Biochemist: The target is Peptidase P60 from Alphaproteobacteria: MSGDGEDDRQGARVVAAARAWIGTPYRHQGGRKGVGCDCLGLVRGVWVEIMGREAESPGTYAPDWAERAGTDRLIEAARRHCGAAVPIGEARPGDILLFRWREGMAAKHAGILTGPDRFIHAYEAAGVIESPLVPAWRRRIAAVHRFPCPPAGGQISTGFESEA

The starting minibinder is: MSRSEDEELSEMLREYFGVEIDLSDLMEDEKAALRAIGRELAAHFPKSEIRRAVRRLPPENALLNILAIFEPDPEALREYIKSLRR

The predicted pose of the binder on its target:
Amino acid sequence: MSGDGEDDRQGARVVAAARAWIGTPYRHQGGRKGVGCDCLGLVRGVWVEIMGREAESPGTYAPDWAERAGTDRLIEAARRHCGAAVPIGEARPGDILLFRWREGMAAKHAGILTGPDRFIHAYEAAGVIESPLVPAWRRRIAAVHRFPCPPAGGQISTGFESEA
Amino acid sequence: MSRSEDEELSEMLREYFGVEIDLSDLMEDEKAALRAIGRELAAHFPKSEIRRAVRRLPPENALLNILAIFEPDPEALREYIKSLRR
Repeated sequence: MSGDGEDDRQGARVVAAARAWIGTPYRHQGGRKGVGCDCLGLVRGVWVEIMGREAESPGTYAPDWAERAGTDRLIEAARRHCGAAVPIGEARPGDILLFRWREGMAAKHAGILTGPDRFIHAYEAAGVIESPLVPAWRRRIAAVHRFPCPPAGGQISTGFESEA
Repeated sequence: MSRSEDEELSEMLREYFGVEIDLSDLMEDEKAALRAIGRELAAHFPKSEIRRAVRRLPPENALLNILAIFEPDPEALREYIKSLRR
């Protein structure tokens, strides 16, 4: 019933968290706000801030990690932690955008939608910035995923059978 | 013998950006934007400075980042390249 309101508040929290990362320098395999991150480190760092837990075990990964073994590890990880993809036309601020260069390639870039035509991502030449979601990026969105909301009403232990 | 705009774009991508790419991966508006960015950079910097700046980008994302970040703000791109002159 009120899940849409919680989704909107969750999205706003994600956007606010992502904006606090703007200016973080780029660092391959980094994930520390203000110190250094890459595109995955940004999304995982925001995930920890919002969800209070790691999305998956951090580890060393090679530069070709997304394409190894013929799998799309980035999209698979997003499904494991966020559930089913959101239809691309239903993306909202706070959603994770995953990008691929062309069909048949693994997704290799990620960012967080902040407005109808803007997103935050980490980019080697600039660090964490907010960029326009120009047609070149928009055409290359491979998947959209949404941060999960906590259960409605917060804690369930307020009583099992409360009759009003 | 006249060269097509696509042949000129392929040469510019290779010489200035160090990128070999199948132009069928690009829409016409993306090609037009890359040509304009290339002209802008060539007007301000020698080829070697441009190539050095672009080679710092991951190859699969370089064109997307150029289109996303620098096409809307050419001054930011010029300042980035100047910042590498140490």

Structural biologist: All structures and binding effects here come from a prediction model, not from laboratory measurements.

Biochemist: Binder E30 touches target A136 and salt-bridges R139 and R140, while binder N65 and P72 rest on target Y123 and P132, respectively. With E30→D + N65→V + P72→L, would the complex be more or less stable?

Structural biologist: Less stable, by prediction, so the starting design remains the parent sequence. No reliable pose emerges. The shorter aspartate may reach the arginines less easily, but any of the swaps could be responsible.

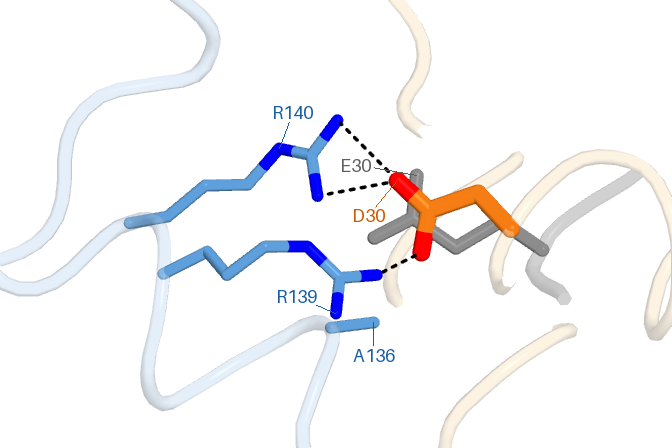
E30→D beside target A136, R139 and R140, with the old side chain gray, the new one orange and target residues blue. The close-ups each come from a single predicted structure, whose polar contacts are dashed; a bond that most other predictions lack is treated as absent in the text.

Biochemist: Binder I21 lies against target W101, N65 against target Y123, and A68 against target W137. Tell me whether I21→M + N65→Y + A68→I leaves binding better or worse.

Structural biologist: Worse, in the model. The binder's placement is uncertain, so I can only suggest that extra bulk on its helix 3 crowds the target's aromatic rings.

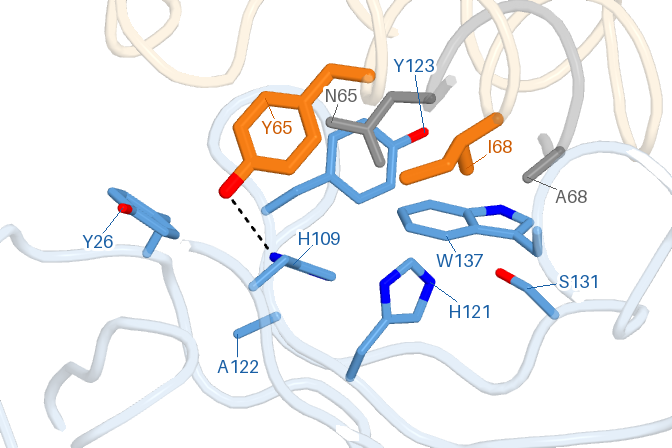
N65→Y + A68→I near target H121, Y123 and W137.

Biochemist: Does N65→Q + P72→A + I81→F give better affinity? The first two positions meet target Y123 and P132; binder I81, in helix 4, has no consistent partner.

Structural biologist: Yes, far better predicted affinity, and this becomes the parent sequence. Q65 and A72 keep those contacts, and F81 stays off the interface. Binder R56 gains a salt bridge to target E124, and binder E71 hydrogen-bonds to the backbone of target A136. Meanwhile, binder D25 and E30 release target W101 and A136, respectively. Removing proline may regularize helix 3, and glutamine suits helices better than asparagine, though no swap earns the credit alone.

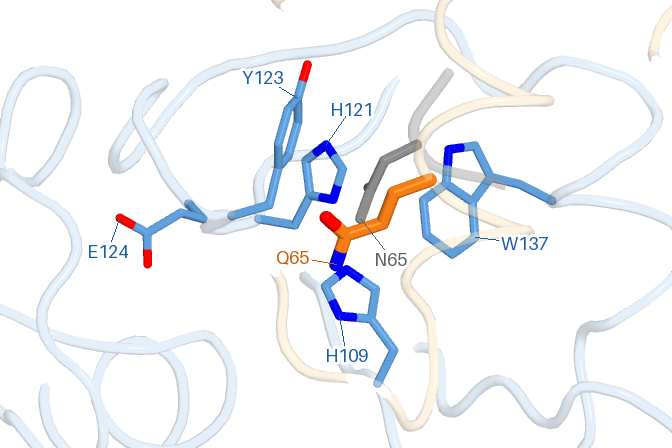
N65→Q among target H109, H121, Y123 and W137.

Biochemist: Binder A68 sits against target W137; binder Y80 touches target Y123 and hydrogen-bonds to the backbone of target E124. Could A68→V + Y80→M give a tighter hold?

Structural biologist: No, a much looser hold is expected, with no dependable pose. Branched valine may fit the helix poorly, and methionine lacks tyrosine's ring and hydroxyl.

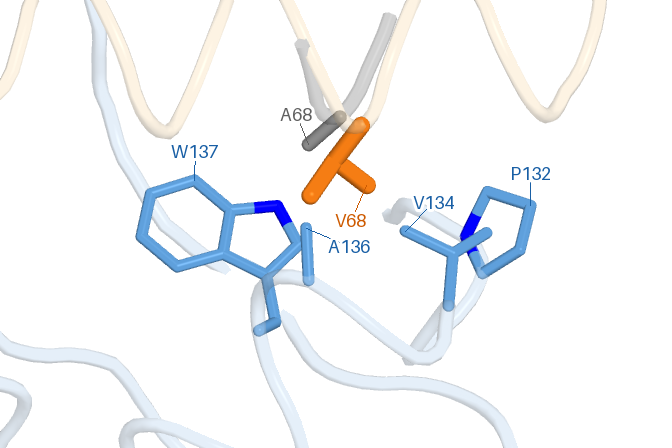
A68→V laid onto the parent sequence's pose, near target V134, A136 and W137.

Biochemist: Binder F17 has no regular contact, I69 leans on target Y123, and E71 lies along target V134, P135 and A136. True or false: F17→Y + I69→R + E71→S weakens binding.

Structural biologist: True, predicted binding becomes far weaker. The new contacts can't be trusted, but serine may be too short to replace the glutamate's hydrogen bond to target A136.

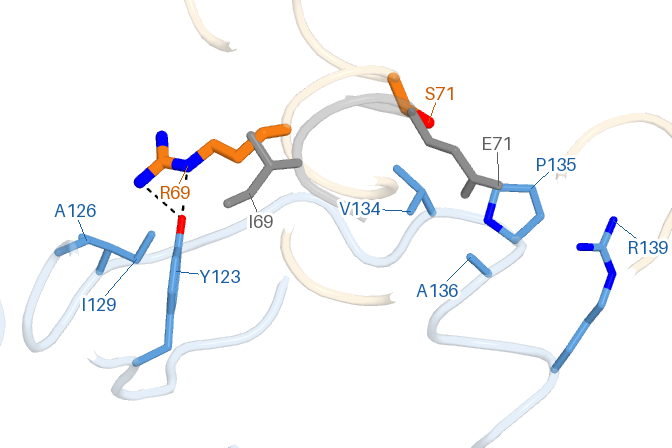
I69→R + E71→S near target Y123, V134, P135 and A136.

Biochemist: Binder D25 pairs with target R102, while binder I21 and I69 meet target W101 and Y123. Would I21→M + D25→E + I69→L make the complex more or less stable?

Structural biologist: Much less stable, as computed. These swaps conserve charge and hydrophobicity, so shape may matter, but without a credible pose the cause stays open.

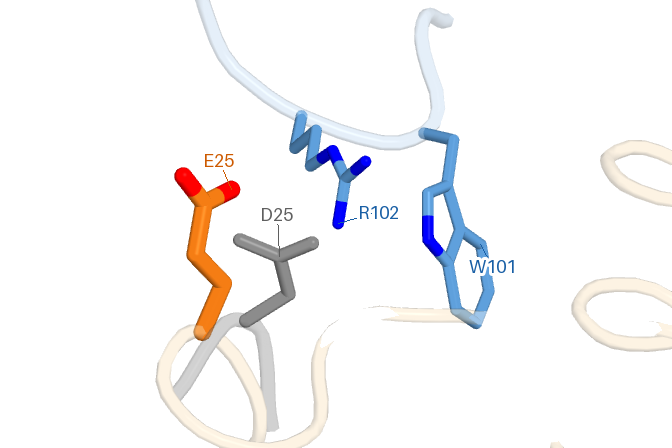
D25→E beside target W101 and R102.

Biochemist: Binder L57 touches target E124, E60 touches target K108, and Y80 engages target Y123 and E124. Is binding better or worse with L57→N + E60→L + Y80→F?

Structural biologist: Far worse, the model says. N57 contacts target Y123 and E124, L60 moves to target W101, and F80 meets target Y123 and A125. The hydrogen bond from binder position 80 and the salt bridge from binder R56 both vanish, which may loosen the grip around target E124.

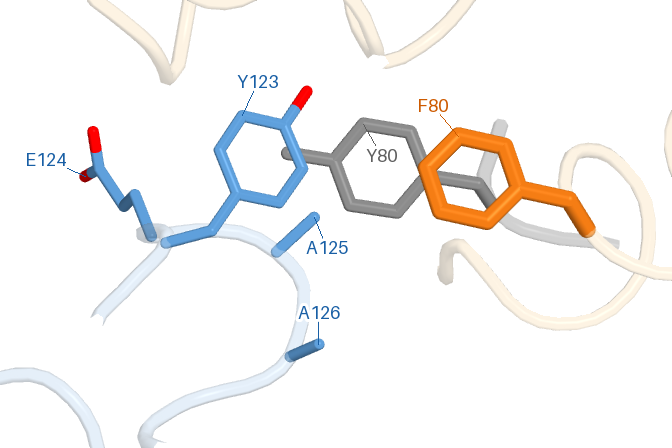
Y80→F near target Y123, E124 and A125.

Biochemist: Binder R56 pairs with target E124, N61 grazes target K108 and H109, and L63 rests on target W101. Does R56→Y + N61→H + L63→I improve affinity?

Structural biologist: No, predicted affinity is much poorer. H61 settles against target H109, but Y56 only brushes target E124 and I63 loses steady contact. Binder A68 also leaves target W137, so disturbed packing along helix 3 is a plausible cost.

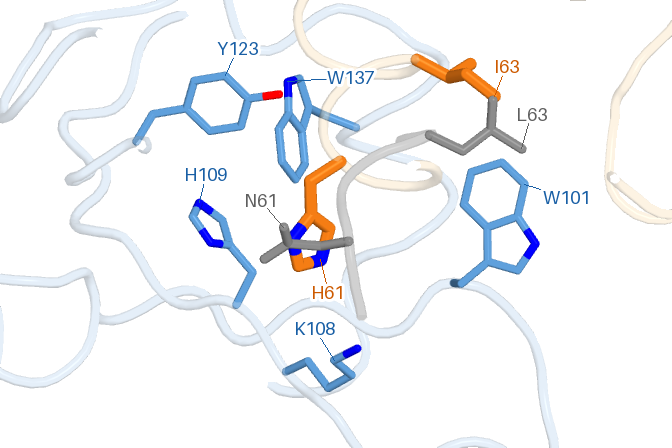
N61→H + L63→I near target W101, K108 and H109.

Biochemist: Binder Q65 and Y80 both touch target Y123. Could Q65→A + Y80→F tighten the hold?

Structural biologist: No, the modelled hold is far looser. A65 has no lasting contact, and F80 reaches only target A125. Binder R56 and A72 also lose their partners. The likely trouble is less packing around target Y123, plus the missing hydrogen bond to target E124.

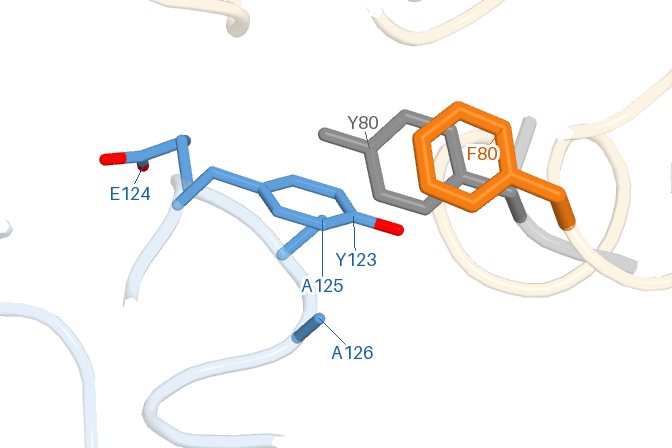
Y80→F alongside target Y123, E124 and A125.

Biochemist: Binder D25 salt-bridges target R102, P59 has no steady partner, and Y80 engages target Y123 and E124. True or false: D25→I + P59→L + Y80→H makes a weaker binder.

Structural biologist: True, it is predicted to be weaker. I25 lies against target W101 and R102, with a backbone hydrogen bond to target R140. L59 skims target W101, and H80 hydrogen-bonds to target Y123. Those gains may not repay the lost salt bridges to target R102 and E124.

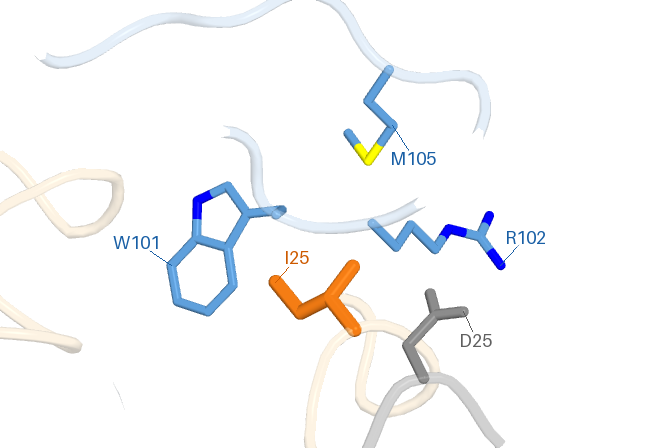
D25→I near target W101, R102 and M105.

Biochemist: Binder E30 pairs with target R139 and R140, and binder R56 with target E124. With E30→D + R56→K, is the complex more or less stable?

Structural biologist: Far less stable, by prediction. D30 keeps both bridges, which undercuts my earlier suggestion about reach. K56 disengages, and binder I21 leaves target W101. Lysine's charge apparently can't substitute for arginine's longer, broader side chain here.

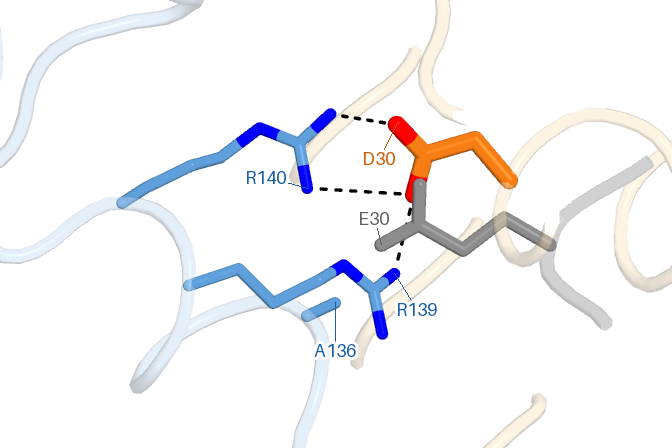
E30→D with target A136, R139 and R140.

Biochemist: Binder M27 lies on target R139, R56 bridges to target E124, and L67 covers target A136. Tell me whether M27→D + R56→K + L67→N binds better or worse.

Structural biologist: Much worse in the prediction, with no clear binding arrangement. Turning two hydrophobic contacts polar could remove useful packing, though the lysine may contribute too.

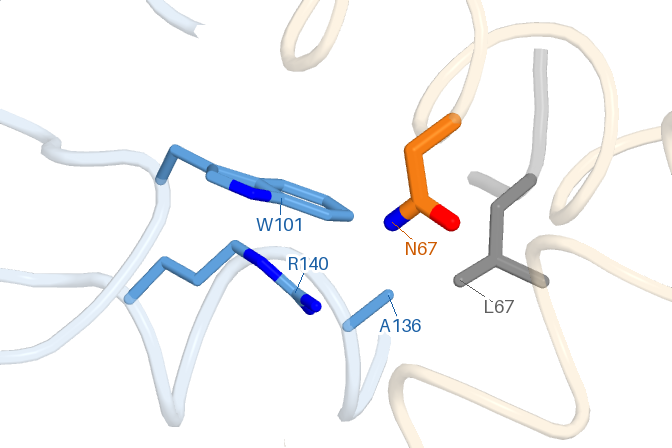
L67→N near target W101, A136 and R140.

Biochemist: Binder L26 and L63 both contact target W101, and binder E60 meets target K108. Does L26→K + E60→H + L63→F raise affinity?

Structural biologist: No, computed affinity is far poorer, and the pose is unresolved. Perhaps the space around that tryptophan tolerates neither lysine's charge nor added rings.

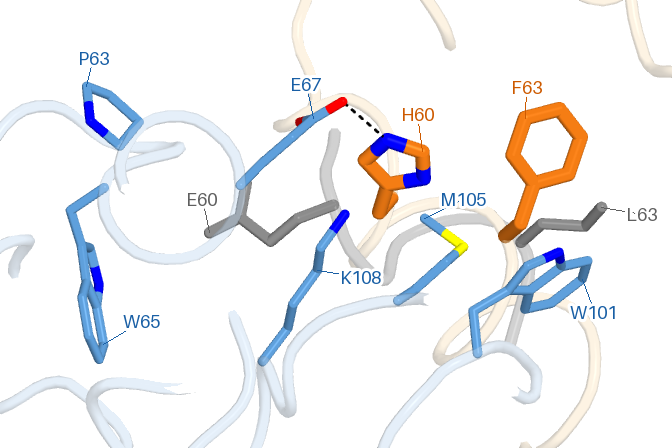
E60→H + L63→F near target W101, M105 and K108.

Biochemist: Binder A68 and A72 touch target W137 and P132. Could A68→F + A72→Y, in the same round as E30→D at the target's arginine pair, give a tighter hold?

Structural biologist: No, a much looser one is predicted. D30 keeps its bridges, F68 touches target A136 and W137, and Y72 touches target P132 and V134. But the binder shifts, its I21 and L26 leave target W101, and its D29 loses a salt bridge to target R139. The large rings may lever it out of position.

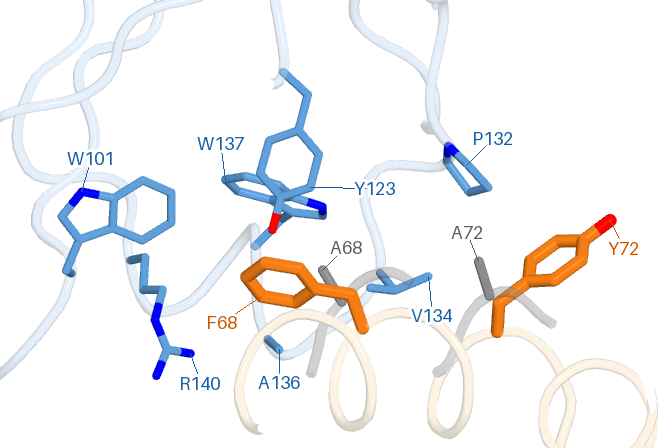
A68→F + A72→Y near target P132, V134, A136 and W137.

Biochemist: Binder L63 rests on target W101, and I69 on target Y123. True or false: L63→V + I69→D weakens binding.

Structural biologist: False, predicted binding is stronger, and this becomes the parent sequence. V63 keeps target W101, while D69 has no stable contact. The pose moves, reconnecting binder D25 with target W101 and binder E30 with target A136, though binder R56 and L57 leave target E124, and binder E60 leaves target K108. Smaller side chains may permit a better seating, but the contacts don't show which swap matters.

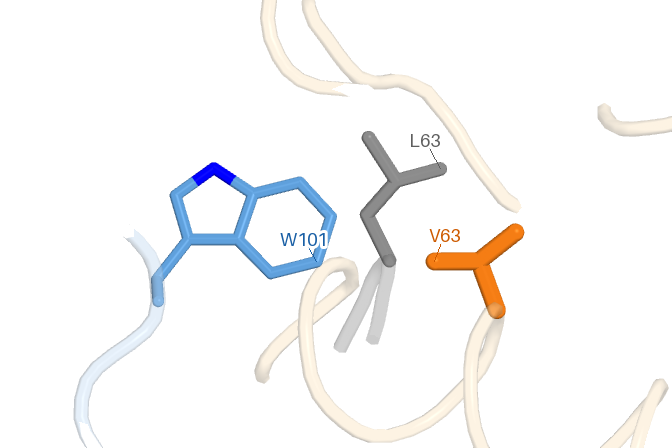
L63→V beside target W101.

Biochemist: Which design comes out best overall?

Structural biologist: The one carrying L63→V + N65→Q + I69→D + P72→A + I81→F, predicted to bind far better than the start, with a confidently modelled interface: MSRSEDEELSEMLREYFGVEIDLSDLMEDEKAALRAIGRELAAHFPKSEIRRAVRRLPPENAVLQILADFEADPEALREYFKSLRR

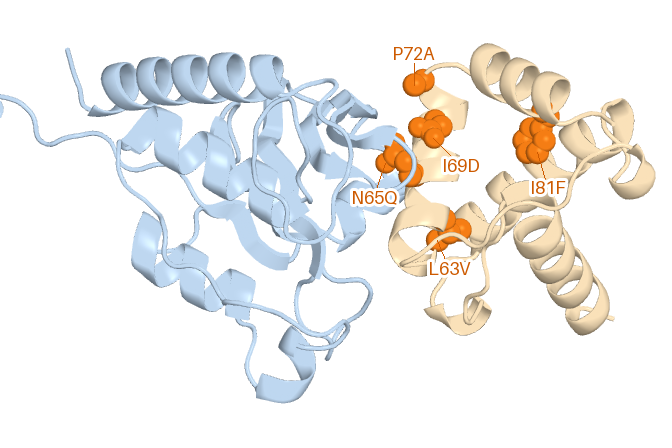
The final complex, with the target pale blue, the binder pale orange and side chains that differ from the start as orange spheres.

Biochemist: What does this target want from a binder?

Structural biologist: The predictions favor aliphatic side chains around target W101, supplied by binder I21, L26, V63 and L64, with L64 also reaching target A136, W137 and R140. They favor acids facing the arginines: binder D25 for target R102, and binder D29 and E30 for target R139, with E30 also bridging target R140. Binder M27 adds packing against target R139.

Amides suit the neighboring aromatic patch. Binder N61 contacts target H109, Y123 and W137, while binder Q65 hydrogen-bonds to target H121, S131 and W137. Small alanines at binder 68 and 72 fit against target V134 and P132.

The predictions argue against bulk at binder 63 and 68, and against making binder 26, 27 or 67 polar. Every round replacing binder Y80 also fares worse, although that residue is outside the final interface, and the salt bridge to target E124 is dispensable in the final pose. Since the swaps always come in groups, each preference remains an inference.